Biochemist: What is the target, and where does the binder sit?

Structural biologist: It is the bacterial peroxide stress protein YaaA. A nanobody is modelled against a patch of strands, loops and helix that mixes hydrophobic and charged side chains. All structures and binding outcomes here are computed predictions, not measurements.

Biochemist: The target sequence is: MKKLLILSCGRRKRPNKGIIRAIDRYDGGWHRVVRKRVFSDDRIDDVDVVILSGRYGLISADYLIPYYEEQEPHRRLREKREEIHRSLRKLIETENYGEIYLLMGSEFKGVVDGAIPKSVDVVFCNGGYGEKMSHFIEWLHR

The starting nanobody is: QVQLVESGGGLVQAGGSLRLSCAASGSLSDYDIVGWYRQAPGKQRELVAAILIGGIIVYADSVKGRFTLSRDNAKNTVYLQMNSLKPEDTAVYYCNVVGPLSYWGQGTQVTVSS

Here is the predicted structure of the unmutated complex.
């Protein structure tokens, strides 16, 4: 059964011209970790990766997006909450995930509250950066 | 859920041409982005060309003017016409579609000899 990894977007973006994958555009600490750990030369294929985007909704990490400025990504995500819920429910129903990892700050976790069926194991670490990193890497290799 | 099957790869001399095909088991119109990536040994997979939502086509700078991306919706097939091939184009080429998730084919090898 495949695993689902959900990242949030953020303010920091790489300035590359044109359109590039969302995982390459967003440049928060967790985006850099996921690029290194999941999207390296030996790409991990048993994890689907999606990003909560205040501009684009729930999108694949491979979705192609331009550079853009956003000062209030959390507020934009809250405004899209209903859309994100519909997209996420449909995705879970289609793919039948057993486990979903939320790699994001606690303020973003609230955006998906209520969208994930209780039958799905939701994984989230409330520790500091180092604890979150270790927890994620252990989960990724389970 | 969609199956993607690439074909048309092979060995070709520099300056030659190849046409890659990607046949989809379902409707390509269900996806916002359809295109091709490539990966050379020891390098990261890179975008070659994609058709975006709205029909806009983008190309990597290294292939502009030499490669042409097209699709045949009736056949659920995406094509990559590769002309003026260079040894630097040697890679495994992957078909990719992106909607709520991203799906990949198994890849087809293109080898360009000098």

Numbering is sequential along each chain, not by an antibody scheme. In the binder's CDR3 loop, Val98 touches target Asp62 and Tyr63, while Leu101 touches target Asp48, Leu91 and Glu95. Weaker or stronger with valine 98 to threonine and leucine 101 to phenylalanine?

Structural biologist: Weaker, by prediction. Thr98 keeps the same partners, but Phe101 lies against target Lys90, Leu91 and Thr94. The ring may not fit where leucine sits, though either mutation could be responsible.

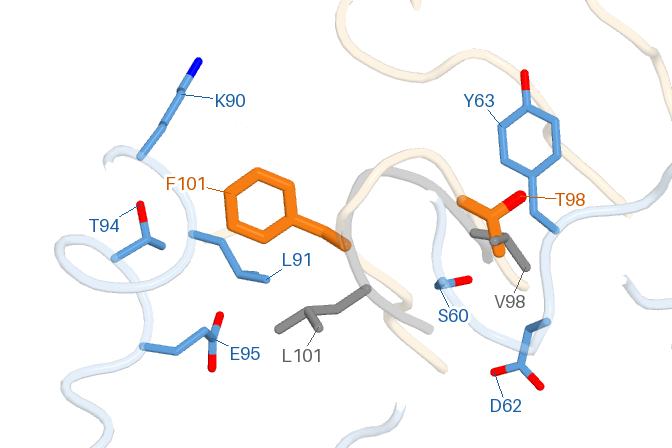
Valine 98 to threonine and leucine 101 to phenylalanine, with old side chains gray, new ones orange, and target residues including Tyr63 and Leu91 blue. Dashes in these pictures mark polar contacts in a single prediction; the text counts only contacts that most of the models share.

Biochemist: Binder Tyr103 hydrogen-bonds to target Glu95, which binder Leu101 also touches. Judge leucine 101 to proline with tyrosine 103 to leucine: does binding drop?

Structural biologist: Yes, predicted binding drops sharply. Pro101 touches only target Glu95, Leu103 has no stable partner, and binder Asp32 loses its hydrogen bond to target Tyr63. Reduced packing at 101 and lost polar contacts may both contribute.

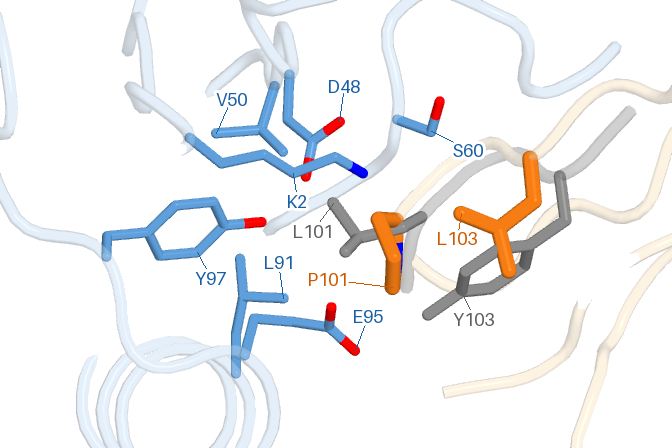
Leucine 101 to proline and tyrosine 103 to leucine, near target Asp48, Leu91 and Glu95.

Biochemist: In CDR1, Asp32 rests against target Tyr63 and hydrogen-bonds to it. Would swapping the current lead for the aspartate 32 to asparagine mutant improve our hit?

Structural biologist: No, it is a large predicted setback. Asn32 still touches the tyrosine but loses the hydrogen bond. That alone hardly explains so large a drop.

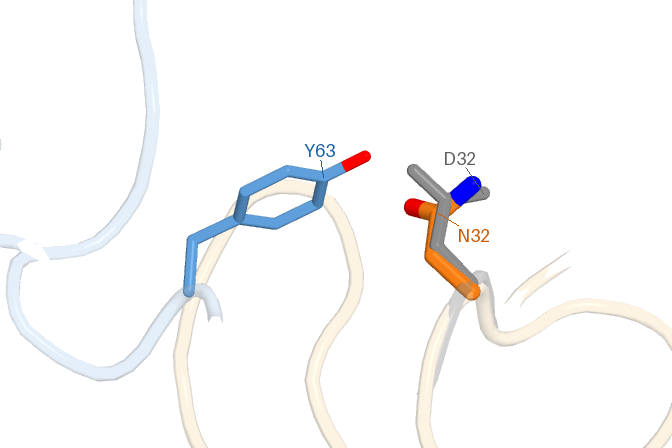
Aspartate 32 to asparagine, beside target Tyr63.

Biochemist: Gly99 in CDR3 only grazes target Ser60 and Tyr63. Is the binder improved by glycine 99 to serine?

Structural biologist: It appears not; predicted binding worsens greatly. The mutant cannot be placed reliably on the target. Perhaps the loop needs glycine's small size or its unusual range of backbone angles.

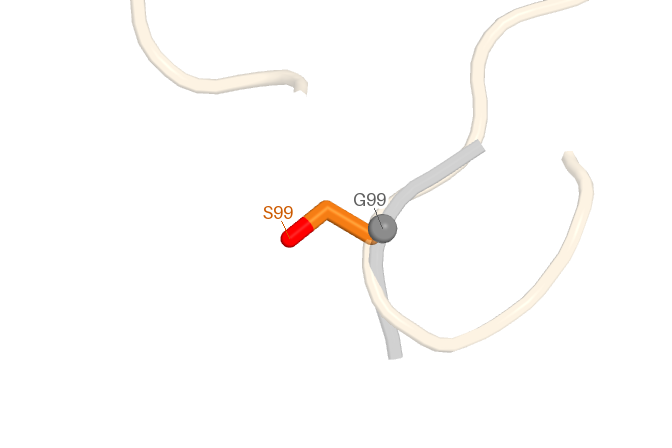
Glycine 99 to serine, with no target residue close enough to draw.

Biochemist: Is glycine 99 to methionine, at that same lightly touching position, likely to hurt the interaction?

Structural biologist: Yes, it is predicted to hurt badly. The docking is too uncertain to assign contacts, but a long side chain could crowd or reshape the loop.

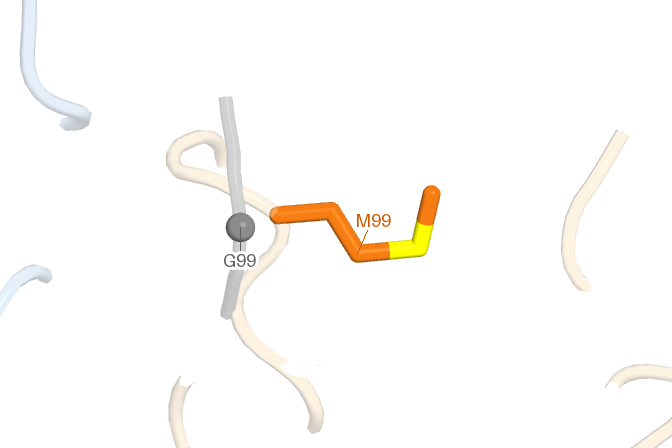
Glycine 99 to methionine, laid onto the earlier design's pose, with no target residue close enough to draw.

Biochemist: Back to binder Asp32 and its hydrogen bond to target Tyr63. Weaker or stronger with aspartate 32 to leucine?

Structural biologist: Weaker, in the model. Leu32 leans on the tyrosine without a hydrogen bond, and Leu52 in CDR2 loses contact with target Leu64. Hydrophobic contact apparently does not cover those losses here.

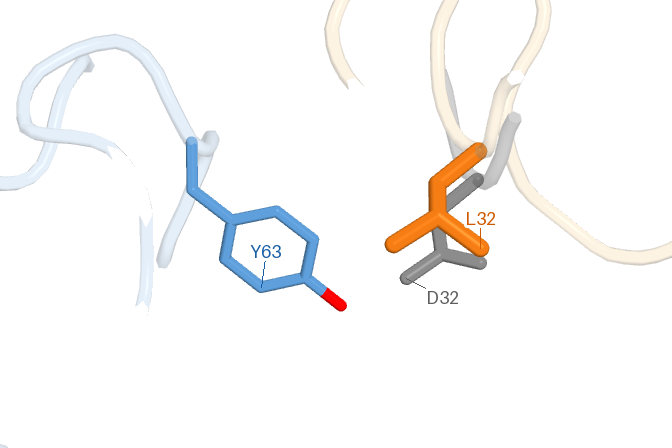
Aspartate 32 to leucine, beside target Tyr63.

Biochemist: Judge glycine 99 to lysine, where the binder skims target Ser60 and Tyr63: does binding drop?

Structural biologist: Yes, the predicted drop is steep, again with no trustworthy placement. Small polar, hydrophobic and charged replacements all fare badly, suggesting that having a side chain at all is the problem.

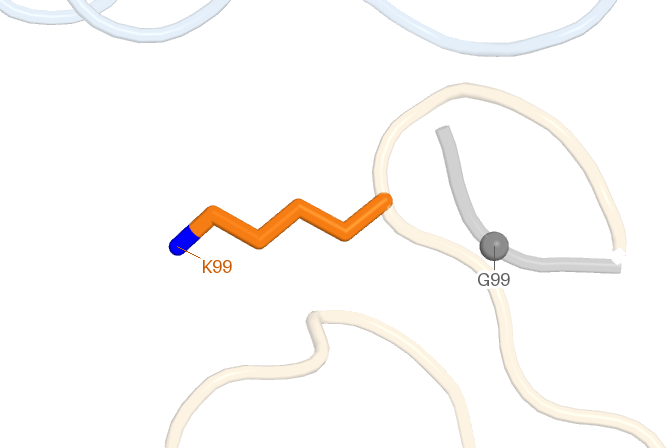
Glycine 99 to lysine, with no target residue close enough to draw.

Biochemist: Binder Leu101 sits among target Asp48, Leu91 and Glu95. Would the leucine 101 to isoleucine mutant improve on the current lead?

Structural biologist: Yes, it is a predicted improvement and becomes the current lead. Ile101 keeps those partners. Binder Gln44 gains a hydrogen bond to the backbone of target Phe39 and contact with target Ser40, while binder Tyr103 settles against target Glu95. Branching closer to the backbone may subtly reseat the nanobody.

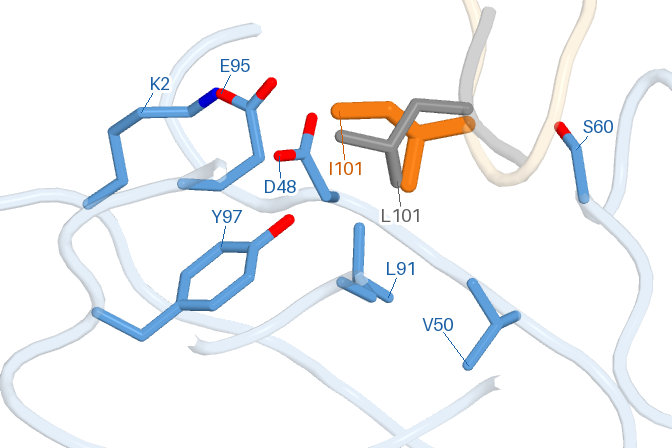
Leucine 101 to isoleucine, among target Asp48, Val50, Leu91 and Glu95.

Biochemist: Next to Ile101 and those partners, binder Ser102 touches and hydrogen-bonds to target Asp62. Is the binder improved by isoleucine 101 to alanine with serine 102 to alanine?

Structural biologist: It appears not; computed binding is far worse. Ala101 only brushes target Ser60 and Leu91, and Ala102 touches target Asp62 without the hydrogen bond. Framework contacts with target Arg21, Phe39 and Ser40 also go. The methyl groups probably offer too little, though their effects cannot be separated.

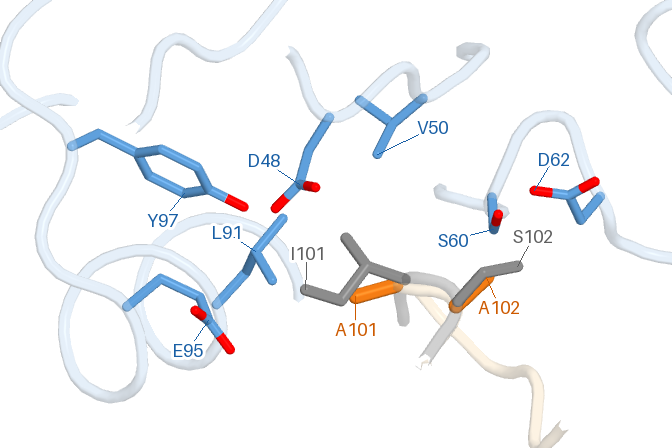
Isoleucine 101 to alanine and serine 102 to alanine, near target Ser60, Asp62 and Leu91.

Biochemist: Pro100 in CDR3 shares a backbone-to-backbone hydrogen bond with target Ser60. Is proline 100 to threonine likely to hurt?

Structural biologist: No, it is predicted to help, and this mutant becomes the current lead. Thr100 keeps that bond and adds packing against target Leu58 and Leu91, while binder Gly99 also bonds to the backbone of target Ser60. Removing proline's ring may let the loop lie better along the target strand.

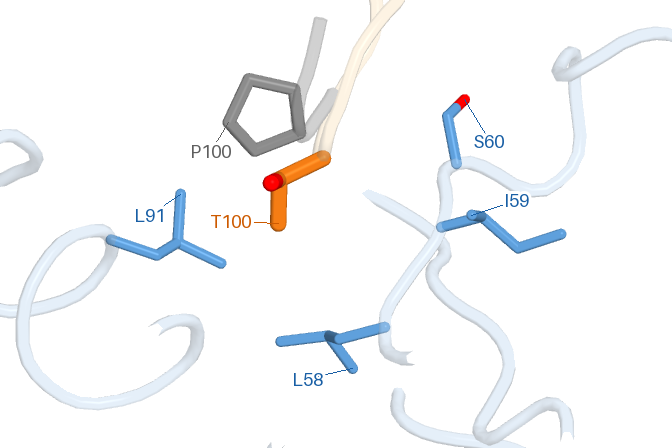
Proline 100 to threonine, beside target Leu58, Ile59, Ser60 and Leu91.

Biochemist: Binder Thr100 now touches those leucines, and binder Tyr103 bonds to target Glu95. Weaker or stronger with threonine 100 to serine and tyrosine 103 to isoleucine?

Structural biologist: Much weaker, by prediction. Ser100 keeps the backbone bond and adds a hydrogen bond to the backbone of target Leu58, but loses the packing against both leucines. Ile103 makes no lasting contact. The missing threonine methyl and the lost grip on target Glu95 could each matter.

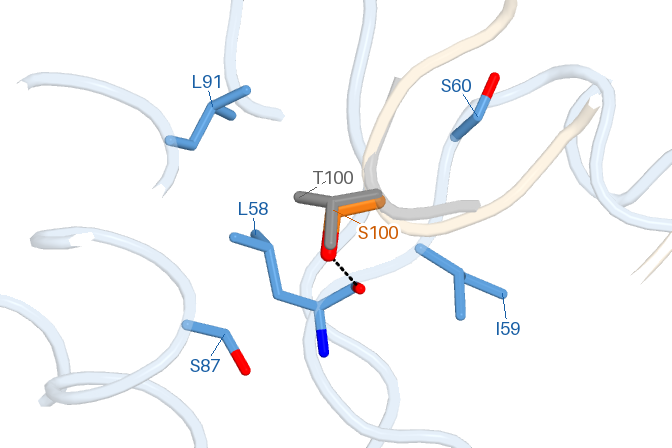
Threonine 100 to serine, near target Leu58, Ser60 and Leu91.

Biochemist: Ile53 in CDR2 has no consistent target contact, whereas binder Tyr103 engages target Glu95. Would switching to a mutant with isoleucine 53 to asparagine and tyrosine 103 to lysine improve our hit?

Structural biologist: Yes, modelled binding improves, and both mutations enter the current lead. Lys103 forms a salt bridge with target Glu95 despite the like charge of target Lys2 nearby, and binder Asp30 gains another with target Lys90. Asn53 finds no regular partner. Charge pairing is a plausible reason, but neither mutation is tested alone.

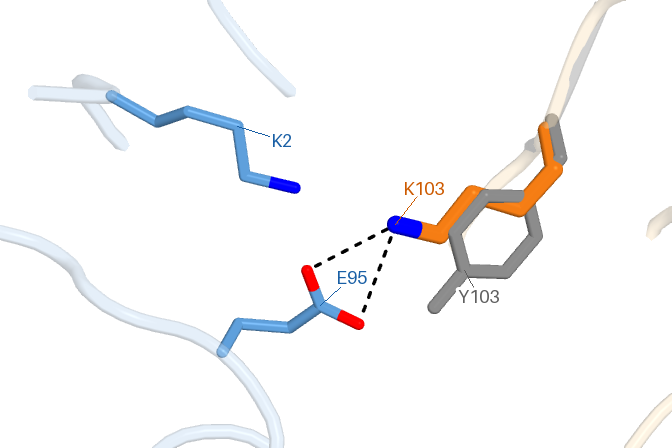
Tyrosine 103 to lysine, near target Lys2 and Glu95.

Biochemist: Binder Lys103 holds that bridge, and Ile101 touches target Asp48, Leu91 and Glu95. Judge isoleucine 101 to lysine with lysine 103 to leucine: does binding drop?

Structural biologist: Yes, it is predicted to drop. Lys101 takes over the bridge and still touches target Leu91, but leaves target Asp48. Leu103 is disengaged, and framework contacts with target Arg21, Asp41 and Thr94 vanish. The charge seems better placed at 103, with a hydrophobic residue at 101.

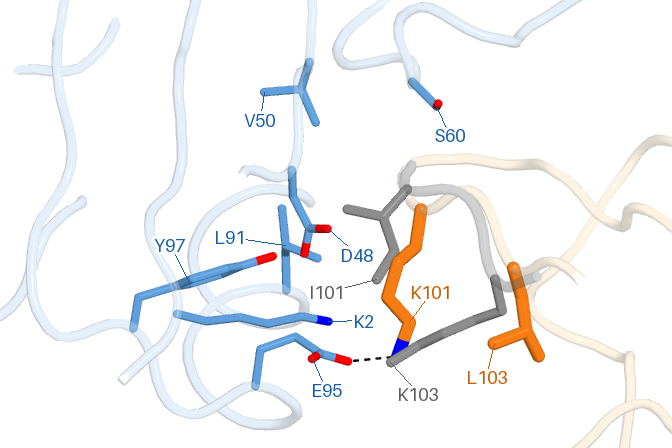
Isoleucine 101 to lysine and lysine 103 to leucine, near target Asp48, Leu91 and Glu95.

Biochemist: With Ile101 against its same three partners, is the current lead improved by reverting isoleucine 101 to leucine?

Structural biologist: It appears not; predicted binding worsens. Leu101 keeps those partners, but binder Tyr37, Gln39 and Gln44 lose contacts with target Arg21, Asp41 and Ser40, respectively. Isoleucine is thus favored in two backgrounds, perhaps through how it positions the framework.

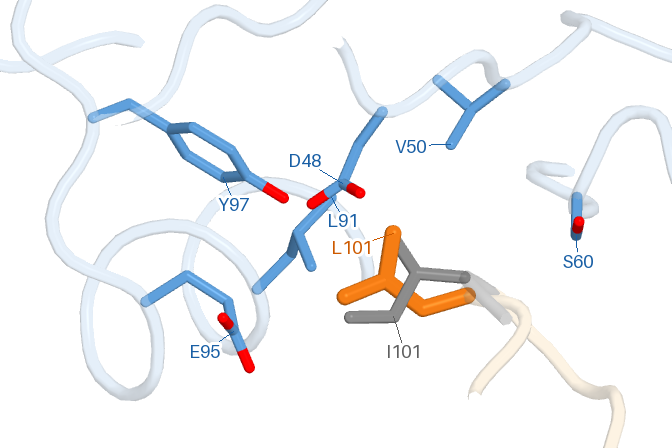
Isoleucine 101 to leucine, among target Asp48, Val50, Leu91 and Glu95.

Biochemist: Binder Asp32 still touches and hydrogen-bonds to target Tyr63. Is aspartate 32 to valine likely to hurt?

Structural biologist: No, predicted binding stays about the same, and the current lead keeps aspartate. Val32 touches the tyrosine without the hydrogen bond, so that bond seems dispensable here. The contacts do not explain why asparagine and leucine fare worse, though those mutants have a different background.

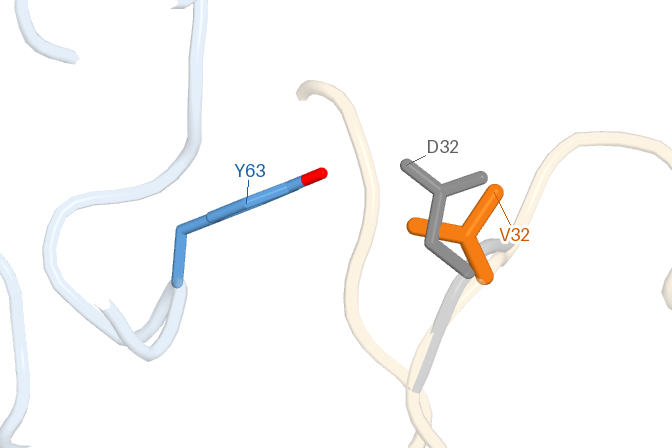
Aspartate 32 to valine, beside target Tyr63.

Biochemist: Which design comes out best overall?

Structural biologist: The one carrying isoleucine 53 to asparagine, proline 100 to threonine, leucine 101 to isoleucine and tyrosine 103 to lysine. Its interface is confidently modelled, and its predicted binding is far better than at the start.

Its sequence is: QVQLVESGGGLVQAGGSLRLSCAASGSLSDYDIVGWYRQAPGKQRELVAAILNGGIIVYADSVKGRFTLSRDNAKNTVYLQMNSLKPEDTAVYYCNVVGTISKWGQGTQVTVSS

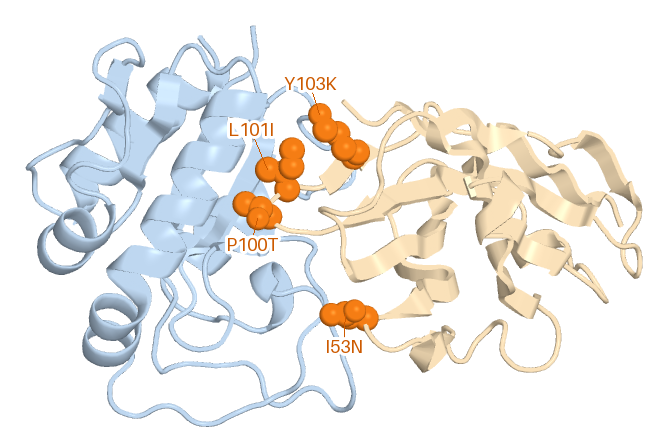
The whole final complex, with the target pale blue, the binder pale orange, and side chains that differ from the start as orange spheres.

Biochemist: What does this target want from a binder?

Structural biologist: The predictions favor a CDR3 that pairs its backbone with target Ser60, using glycine at 99 and threonine at 100, which also reaches target Leu58 and Leu91. They favor hydrophobic, beta-branched isoleucine at 101. A small hydrogen-bonding residue at 102 appears to suit target Asp62, and a donor at 103, probably best positively charged, suits target Glu95, although both conclusions rest on paired mutations.

Around that core, binder Asp32, Ile33, Leu47, Leu52 and Val98 cover target Tyr63 and Leu64, while the framework meets the target loops around Arg21 and Asp41. The predictions argue against replacing binder Gly99, and against asparagine or leucine at 32. Less directly, they disfavor tiny, aromatic, charged or proline residues at 101, and aliphatic residues at 103 that cannot bond to the target's glutamate.